The nanobody covered a patch of loops, strand and helix on the RRM domain of C902.04, an uncharacterized RNA-binding protein from Schizosaccharomyces pombe. This surface offered exposed prolines and aromatic rings, accessible backbone, and the long basic side chains of arginine and lysine.

Target sequence: TALEVRNIPEEHFNEENIRSFFSKFGVLEKVELNPTHHSCVLEFTSHEAANNAWSSPEPIFNNRFIKIFWYNP

Starting nanobody (VHH): EVQLVESGGRLVRTGGSLRLSCAASGSTDSIYWVGWFRQAPGKEREVVALIRWRINTTWHADFVKGRFTISRDNAKNTVYLQMNSLKPEDTAVYYCAALDEYDDYEYWGQGTQVTVSS

Computed backbone of the complex, before any changes:
């Protein structure tokens, strides 16, 4: 139950900022940064938390262009 | 390509209500969100509310929370903004916009004028 968050601006692209924003949805098990693609993979401990994060239209870091997809390795 | 056409803007009194409509057409299956924005004269355009396409989860900016509600009619590909308890500071051109899943291009409507008189 992992998500891919895409289009993260450089000023917010660090694990602390990402955890701070997404922890509102539930407990994060893993945050894996991919700096070459300006994206990250998030693993929540529950599917419910992942689904709530995926479905939210809230602008992440006040940036409406950041998108969340289900991660498919 | 997505085309958006807004309607419903008009003059209303303070405390009044108004519903705006945004009809979406074209390549709508890949829309990520549709949203309402507004721009008052001399001010920057600001986001009012967003709705995730197809799943219909919503978000509203704090300055309209409890007063405005975004919703979607899936049968008509139409997004609404119900505006209650209107104030003069809500006077603006209201725009509908959509973001696609596969690109970072926003598609914009022409805007509809809302004027709230004291």
């Amino acid at each position: 139950t992992a998500l891919e968050v895409r289009n993260i601006p450089e000023e917010h692209f660090n694990e602390e900022n990402i955890r701070s924003f997404f922890s509102k949805f539930g407990v994060l098990e893993k945050v894996e940064l991919n700096p070459t693609h300006h994206s990250c993979v998030l693993e929540f401990t529950s599917h419910e938390a992942a689904n709530n994060a995926w479905s939210s239209p809230e602008p992440i870091f006040n940036n409406r262009f950041i998108k969340i997809f289900w991660y498919n390795p | 390509e997505v085309q958006l056409v807004e309607s419903g803007g008009r003059l209303v009194r303070t405390g009044g209500s108004l519903r705006l409509s945004c009809a979406a057409s074209g390549s709508t299956d890949s829309i990520y969100w549709v949203g309402w924005f507004r721009q008052a004269p001399g001010k920057e355009r600001e986001v009012v509310a967003l709705i995730r396409w197809r799943i219909n989860t919503t978000w509203h900016a704090d300055f309209v929370k409890g007063r405005f509600t975004i919703s979607r009619d899936n049968a008509k590909n139409t997004v609404y903004l119900q505006m209650n308890s209107l104030k003069p500071e809500d006077t603006a051109v209201y725009y509908c916009a959509a973001l696609d899943e596969y690109d970072d291009y926003e598609y914009w409507g022409q805007g509809t004028q809302v004027t709230v008189s004291s």

Numbering is sequential along each chain and follows no antibody scheme. All structures were modeled, and the effects on binding are estimates that no experiment has tested.

At the start, the binder's CDR2 lay over the target from Trp54 to Pro59, while CDR1 reached target Arg64, Lys67 and Ile68. CDR3 gathered around target Lys67 and also met Asn7, Arg64 and Phe65. Each design was built on the best one so far, the template, and compared with it.

The first design put lysine in place of Arg52 in CDR2 and tyrosine in place of Asp104 in CDR3. The arginine had hydrogen-bonded to the backbone of target Trp54 and rested on Pro57; the aspartate had hydrogen-bonded to target Asn7 and formed a salt bridge with Lys67. Predicted affinity rose, and this became the template. Lys52 kept the backbone bond, while Tyr104 lay against target Asn7 and Lys67. Aromatic packing may have repaid the lost salt bridge, though neither substitution was tested alone.

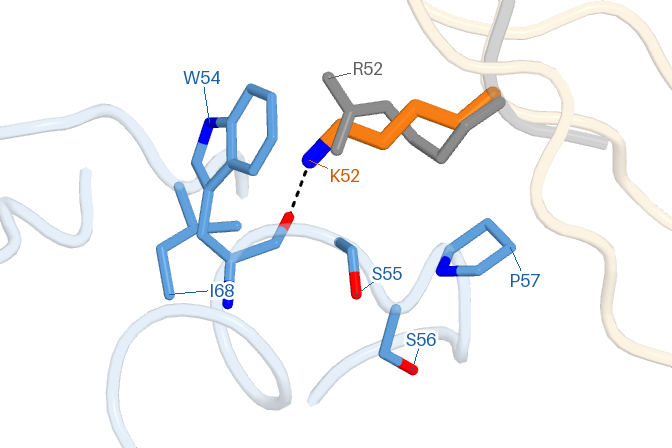
Lysine (orange) in place of Arg52 (gray), with target Trp54, Ser55, Ser56, Pro57 and Ile68 in blue. The close-ups each come from a single predicted structure, whose polar contacts are dashed; the discussion ignores those that don't recur across predictions.

Next came tyrosine in place of Trp33 in CDR1 and leucine in place of Thr57 in CDR2. The old residues had leaned on target Arg64 and Ser55, respectively, each hydrogen-bonding to its partner's backbone. The design ranked far lower. Tyr33 still packed and bonded with Arg64, and binder Lys52 gained a bond to the backbone of target Ser56. Leu57 touched target Ser55 and Pro57 but lacked threonine's hydrogen bond, plausibly part of the cost.

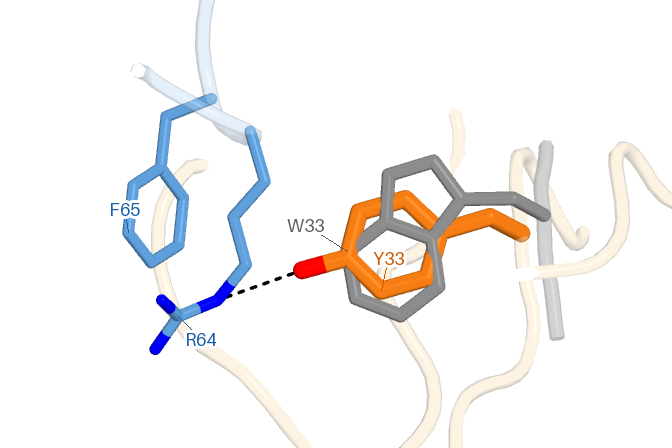
Tyrosine in place of Trp33, beside target Arg64 and Phe65.

The same Tyr33 and Leu57 substitutions were then joined by glycine in place of Asp100, whose backbone had hydrogen-bonded to target Lys67. Predicted affinity fell sharply. The nanobody could not be placed reliably, so contacts offered no explanation, although the pair had already fared poorly without glycine.

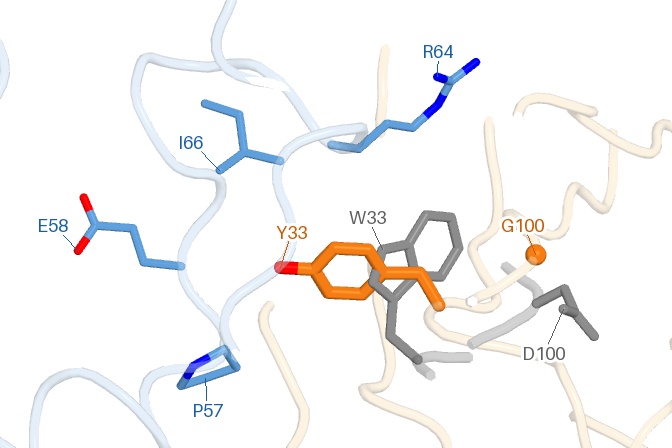
Tyrosine in place of Trp33 and glycine in place of Asp100, with target Pro57, Glu58, Arg64 and Ile66.

Arginine in place of Tyr32 was paired with phenylalanine in place of Tyr102. In CDR1, Tyr32 had lain against target Lys67 and Phe69 and bonded to the Ile68 backbone, whereas Tyr102 in CDR3 only grazed Lys67. The pair was predicted to weaken binding greatly, and no dependable pose emerged. Trading a well-seated ring for a positive charge beside a lysine seems the likelier cause.

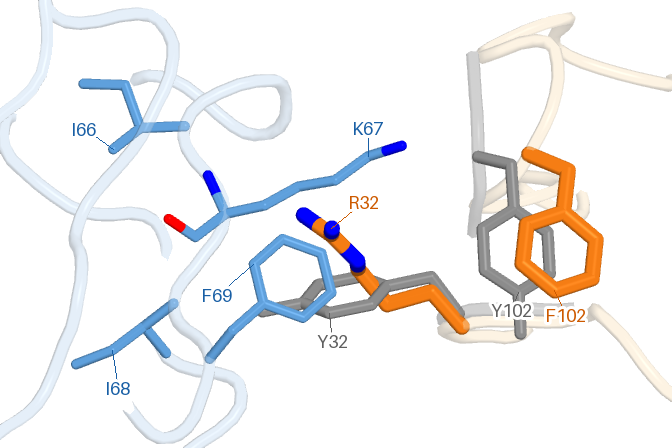
Arginine in place of Tyr32 and phenylalanine in place of Tyr102, laid onto the template's pose beside target Ile66 to Phe69.

Methionine in place of Thr58 changed a CDR2 residue that only brushed target Pro57. Predicted affinity was essentially unchanged, and the template was kept. Methionine made equally little contact, suggesting that this side chain contributed little to the interface.

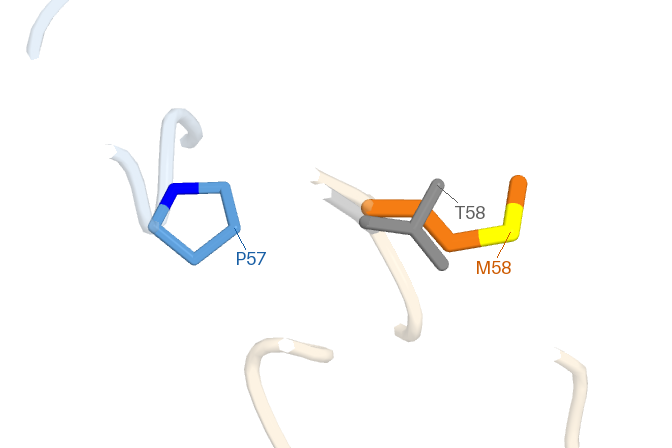
Methionine in place of Thr58, near target Pro57.

Threonine in place of Leu99 altered a CDR3 residue nestled against target Phe65 and Lys67. The design ranked lower. Thr99 hydrogen-bonded to Lys67 but gave up the packing, and binder Glu101 lost its backbone bond to that lysine. Added contacts from binder Lys52 to target Ser55 and binder Glu106 to target Arg64 did not compensate. Leucine's nonpolar bulk probably both filled this spot and helped position the loop.

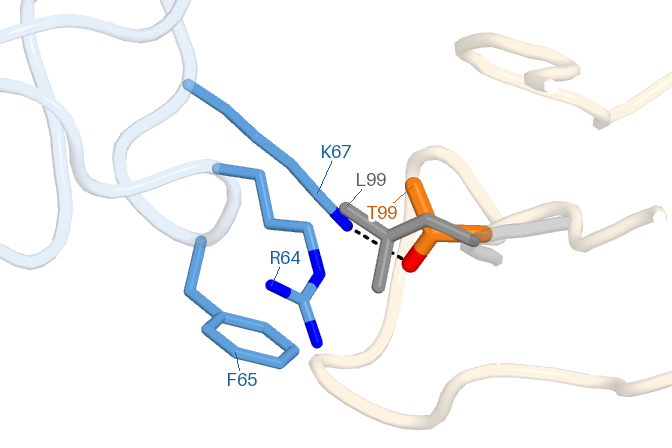
Threonine in place of Leu99, with target Arg64, Phe65 and Lys67.

Another design carried histidine in place of Tyr32, the partner of target Lys67, Ile68 and Phe69, and serine in place of Thr58, at the fringe of target Pro57. Predicted affinity dropped steeply, and the binding geometry was uncertain. Since position 58 had tolerated methionine, suspicion falls on histidine, which may be too short to reach the backbone as tyrosine did.

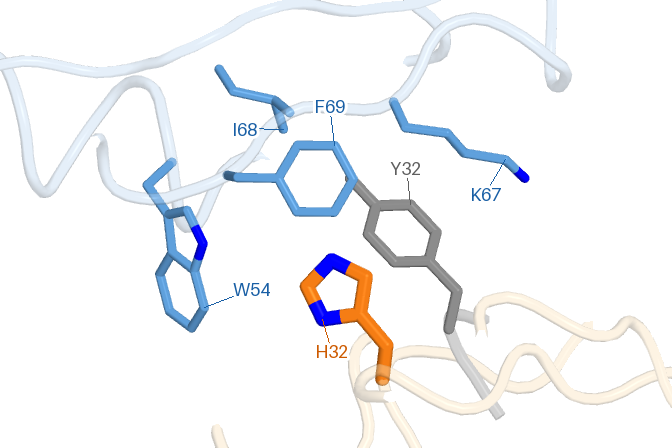
Histidine in place of Tyr32, with target Trp54, Lys67, Ile68 and Phe69.

Arginine returned in place of Lys52, which had bonded to the backbone of target Trp54, along with aspartate in place of Tyr102, which had skimmed target Lys67. This ranked much lower. Arg52 kept the bond and rested on target Pro57, while Asp102 hardly met Lys67, so the contacts do not explain the drop. Another negative charge in an already acidic CDR3 may have disturbed the loop.

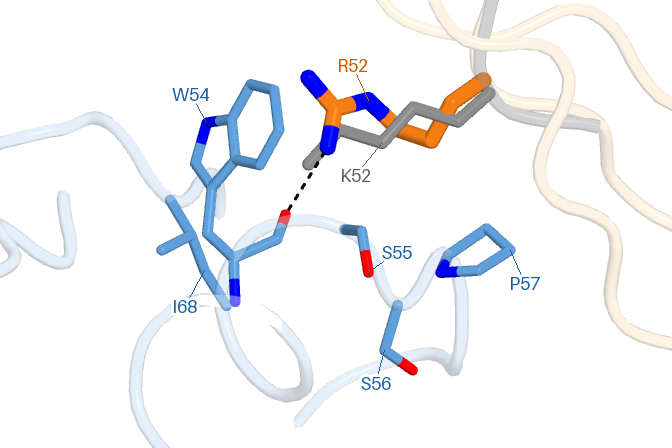
Arginine in place of Lys52, with target Trp54 to Pro57 and Ile68.

Tyrosine in place of Trp59, tryptophan in place of Tyr104 and methionine in place of Glu106 came together. Trp59 had covered target Pro57, Glu58 and Pro59, and Tyr104 target Asn7 and Lys67; Glu106 had salt-bridged target Arg64 and touched Phe65. Binding was predicted to weaken severely. Without a trustworthy pose the blame cannot be divided, but a smaller ring over the prolines and a lost charge pair are both plausible costs.

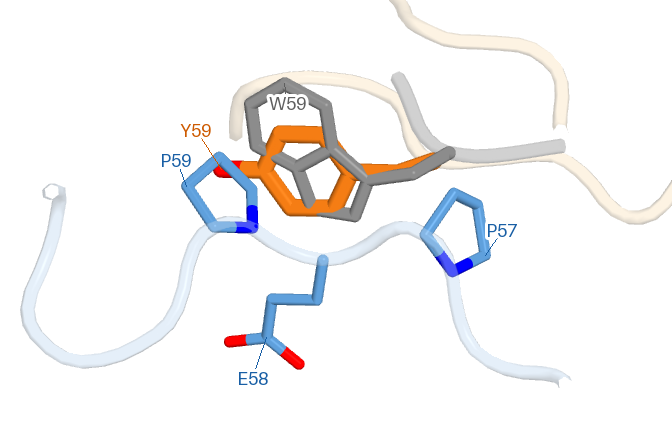
Tyrosine in place of Trp59, with target Pro57, Glu58 and Pro59.

Glutamine in place of Trp33 was tried alone, replacing the ring that lay on target Arg64 and bonded to its backbone. Predicted affinity fell. Gln33 scarcely reached target Pro57 or Arg64, and binder Tyr104 lost its packing against target Lys67. Arginine's flat guanidinium group often favors an aromatic face, which glutamine could not supply.

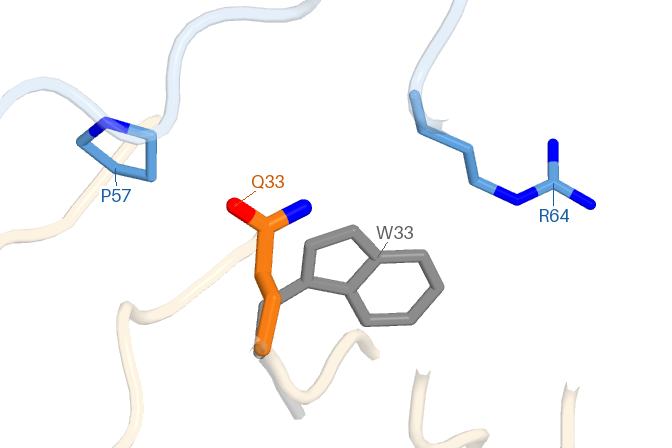
Glutamine in place of Trp33, with target Pro57 and Arg64.

Glycine in place of Asp100 was also tried alone, at a position that had engaged target Lys67 through its backbone. The design ranked higher and became the template. Gly100 preserved that bond, so the contacts leave the gain unexplained. Glycine may have eased the CDR3 turn or relieved repulsion among its acidic residues.

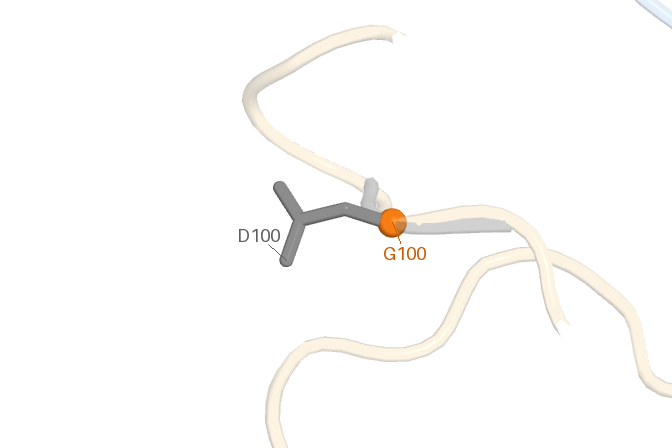
Glycine in place of Asp100, with no target residue close enough to be drawn.

On this template came tyrosine in place of Trp33, which had packed and bonded with target Arg64, and methionine in place of Thr58, marginal to target Pro57. Together they were predicted to weaken binding. Tyr33 lay against Arg64 and hydrogen-bonded to it, though no longer to its backbone, and Met58 stayed peripheral. Methionine had earlier been neutral, so the smaller ring probably carried the cost.

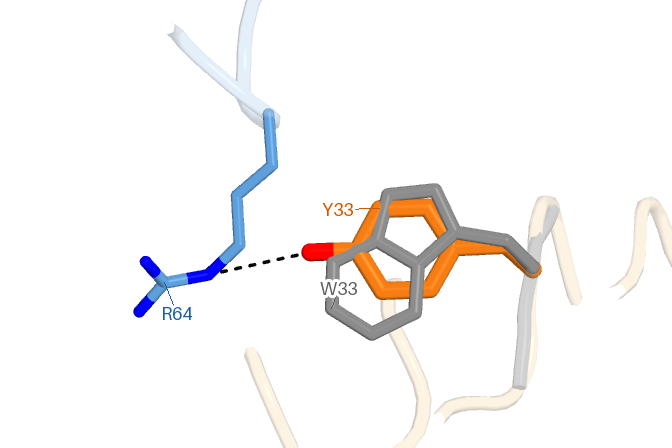
Tyrosine in place of Trp33, beside target Arg64.

Tyrosine in place of Trp33, at target Arg64, was next combined with leucine in place of Lys52 and valine in place of Ile55. Lys52 had bonded to the backbone of target Trp54 and by now touched Pro57; Ile55 had sat on target Trp54 and Ser55. Predicted affinity rose, and all three substitutions entered the template. Tyr33 engaged Arg64 as before, Val55 kept isoleucine's partners, and Leu52 packed against target Ser55 and Pro57. The binder's unchanged Arg54 now lay on target Trp54 and bonded to the backbones of Trp54 and Ile68. The smaller CDR2 residues may have let it settle there, outweighing any cost of Tyr33, but no single substitution can be credited.

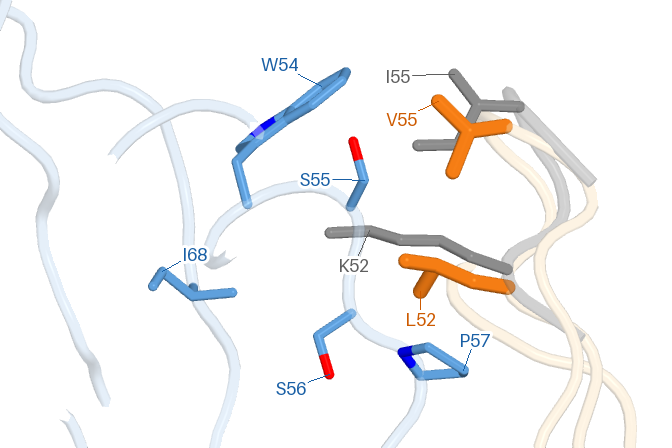
Leucine in place of Lys52 and valine in place of Ile55, with target Trp54 to Pro57 and Ile68.

CDR2 then received phenylalanine in place of Leu50, asparagine in place of Val55 and alanine in place of Thr58. Leu50 had touched target Pro59, Val55 had covered target Trp54 and Ser55, and Thr58 had grazed target Pro57. The design ranked lower. Phe50 reached both prolines, Ala58 remained marginal, and Asn55 exchanged packing for a bond to the Ser55 backbone. Binder Leu52, Arg54 and Trp59 lost their contacts with target Ser55, Ile68 and Glu58, respectively, suggesting a less snugly seated loop.

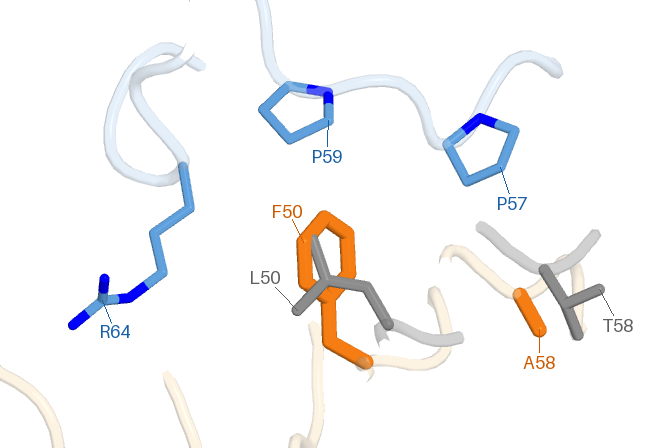
Phenylalanine in place of Leu50 and alanine in place of Thr58, with target Pro57, Pro59 and Arg64.

Phenylalanine in place of Leu50, the neighbor of target Pro59, was also paired with glutamine in place of Glu106, the partner of target Arg64 and Phe65. Predicted affinity fell a long way, with no convincing placement of the nanobody. Neutral glutamine cannot keep the salt bridge, although crowding by phenylalanine may also have mattered.

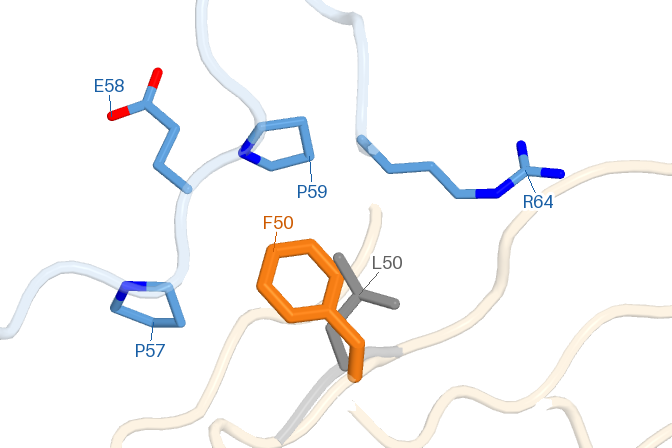
Phenylalanine in place of Leu50, laid onto the template's pose beside target Pro57, Glu58, Pro59 and Arg64.

The next design had histidine in place of Tyr33, threonine in place of Arg54 and asparagine in place of Leu99. On the target, the tyrosine had held Arg64, the arginine Trp54 and Ile68, and the leucine Phe65 and Lys67. It ranked far below the template, and its pose was unresolved. Shortened or more polar side chains probably removed support across the interface.

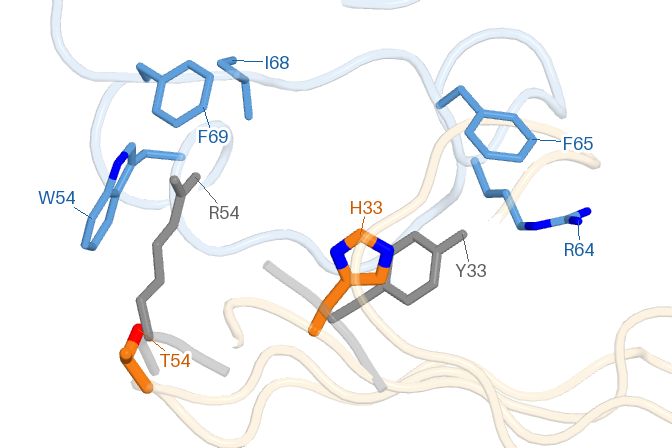
Histidine in place of Tyr33 and threonine in place of Arg54, laid onto the template's pose with target Trp54, Arg64, Phe65, Ile68 and Phe69.

Histidine in place of Arg54 and tyrosine in place of Leu99 revisited the backbone bonds to target Trp54 and Ile68 and the packing at Phe65 and Lys67. They were predicted to weaken binding markedly. No reliable complex was obtained, but histidine may have lacked arginine's reach, and tyrosine may have overfilled leucine's space.

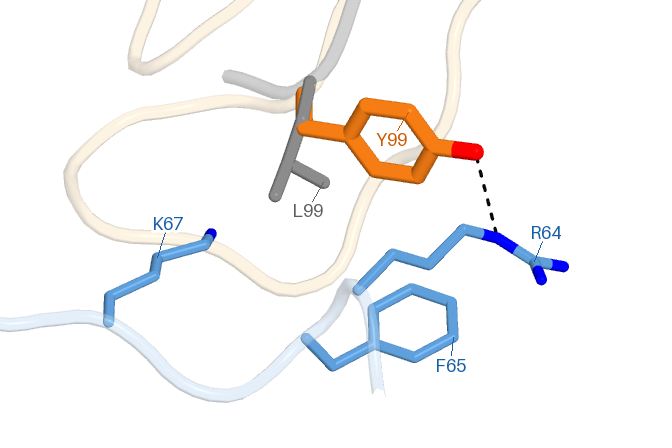
Tyrosine in place of Leu99, with target Arg64, Phe65 and Lys67.

Serine in place of Tyr32 came with alanine in place of Glu106. The tyrosine had spanned target Lys67 to Phe69, and the glutamate had met target Arg64 and Phe65. Predicted affinity fell heavily, and the modeled arrangement was doubtful. Such small side chains presumably replaced neither the ring's packing nor the salt bridge.

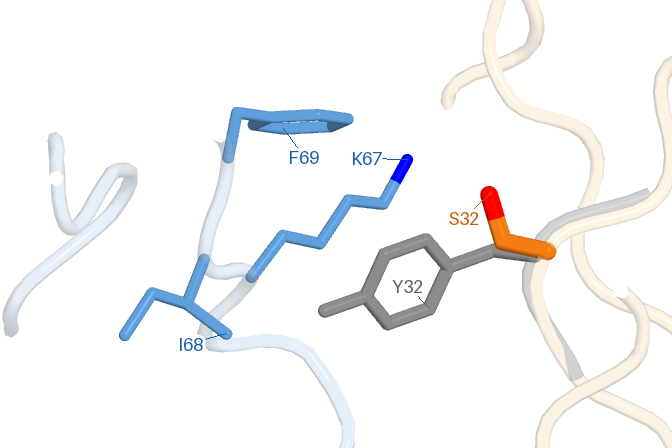
Serine in place of Tyr32, laid onto the template's pose beside target Lys67, Ile68 and Phe69.

Phenylalanine in place of Arg54 was combined with tryptophan in place of Tyr104. The arginine had bonded to the target backbone at Trp54 and Ile68, and the tyrosine had rested on target Asn7 and Lys67. This design ranked far lower. Phe54 still lay on Trp54 but made no hydrogen bonds, while Trp104 kept tyrosine's partners and added target Arg6. The lost backbone bonds are the likelier cause, though a penalty from tryptophan cannot be excluded.

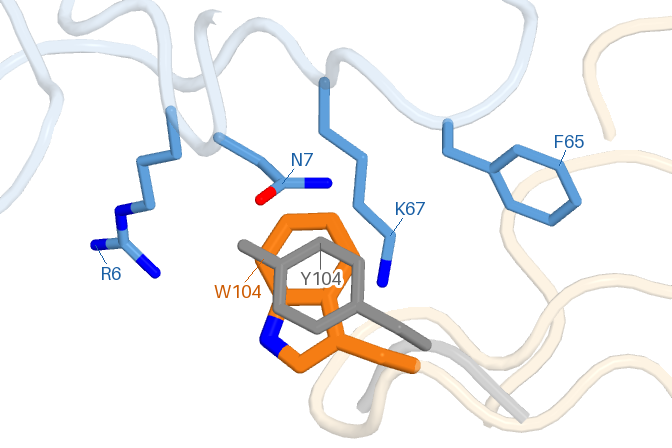
Tryptophan in place of Tyr104, with target Arg6, Asn7, Phe65 and Lys67.

The best design overall carried Tyr33, Leu52, Val55, Gly100 and Tyr104, and it ranked far higher than the starting nanobody.

Final sequence: EVQLVESGGRLVRTGGSLRLSCAASGSTDSIYYVGWFRQAPGKEREVVALILWRVNTTWHADFVKGRFTISRDNAKNTVYLQMNSLKPEDTAVYYCAALGEYDYYEYWGQGTQVTVSS

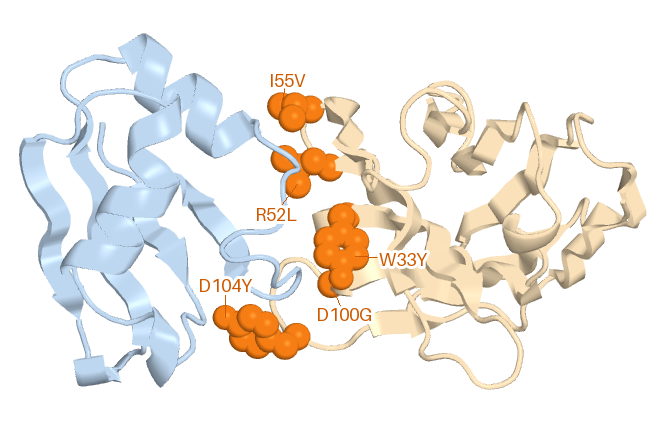
The final complex, with the target pale blue, the binder pale orange and the side chains that differ from the start as orange spheres.

Taken together, the predictions favored a binder that packed against the target's basic side chains and hydrogen-bonded to its exposed backbone. Around target Lys67, that meant tyrosines at binder positions 32 and 104, leucine at 99, and a CDR3 that bonded through its backbone, with glycine at 100. Target Arg64 was best served by glutamate at binder position 106 and an aromatic ring at 33, where tyrosine was acceptable but never shown to surpass tryptophan. Over target Trp54 to Pro59, the favored binder had aliphatic residues at 50, 52 and 55, threonine at 57, tryptophan at 59, and an arginine at 54 reaching the backbone. Binder position 58 appeared to matter little.

Many of these preferences rest on combined substitutions, so the clearest warnings were against trading the ring at 33 or the leucine at 99 for a smaller polar residue. The predictions also argued for leaving binder Tyr32, Arg54 and Glu106 alone, since every design that replaced one of them ranked far lower.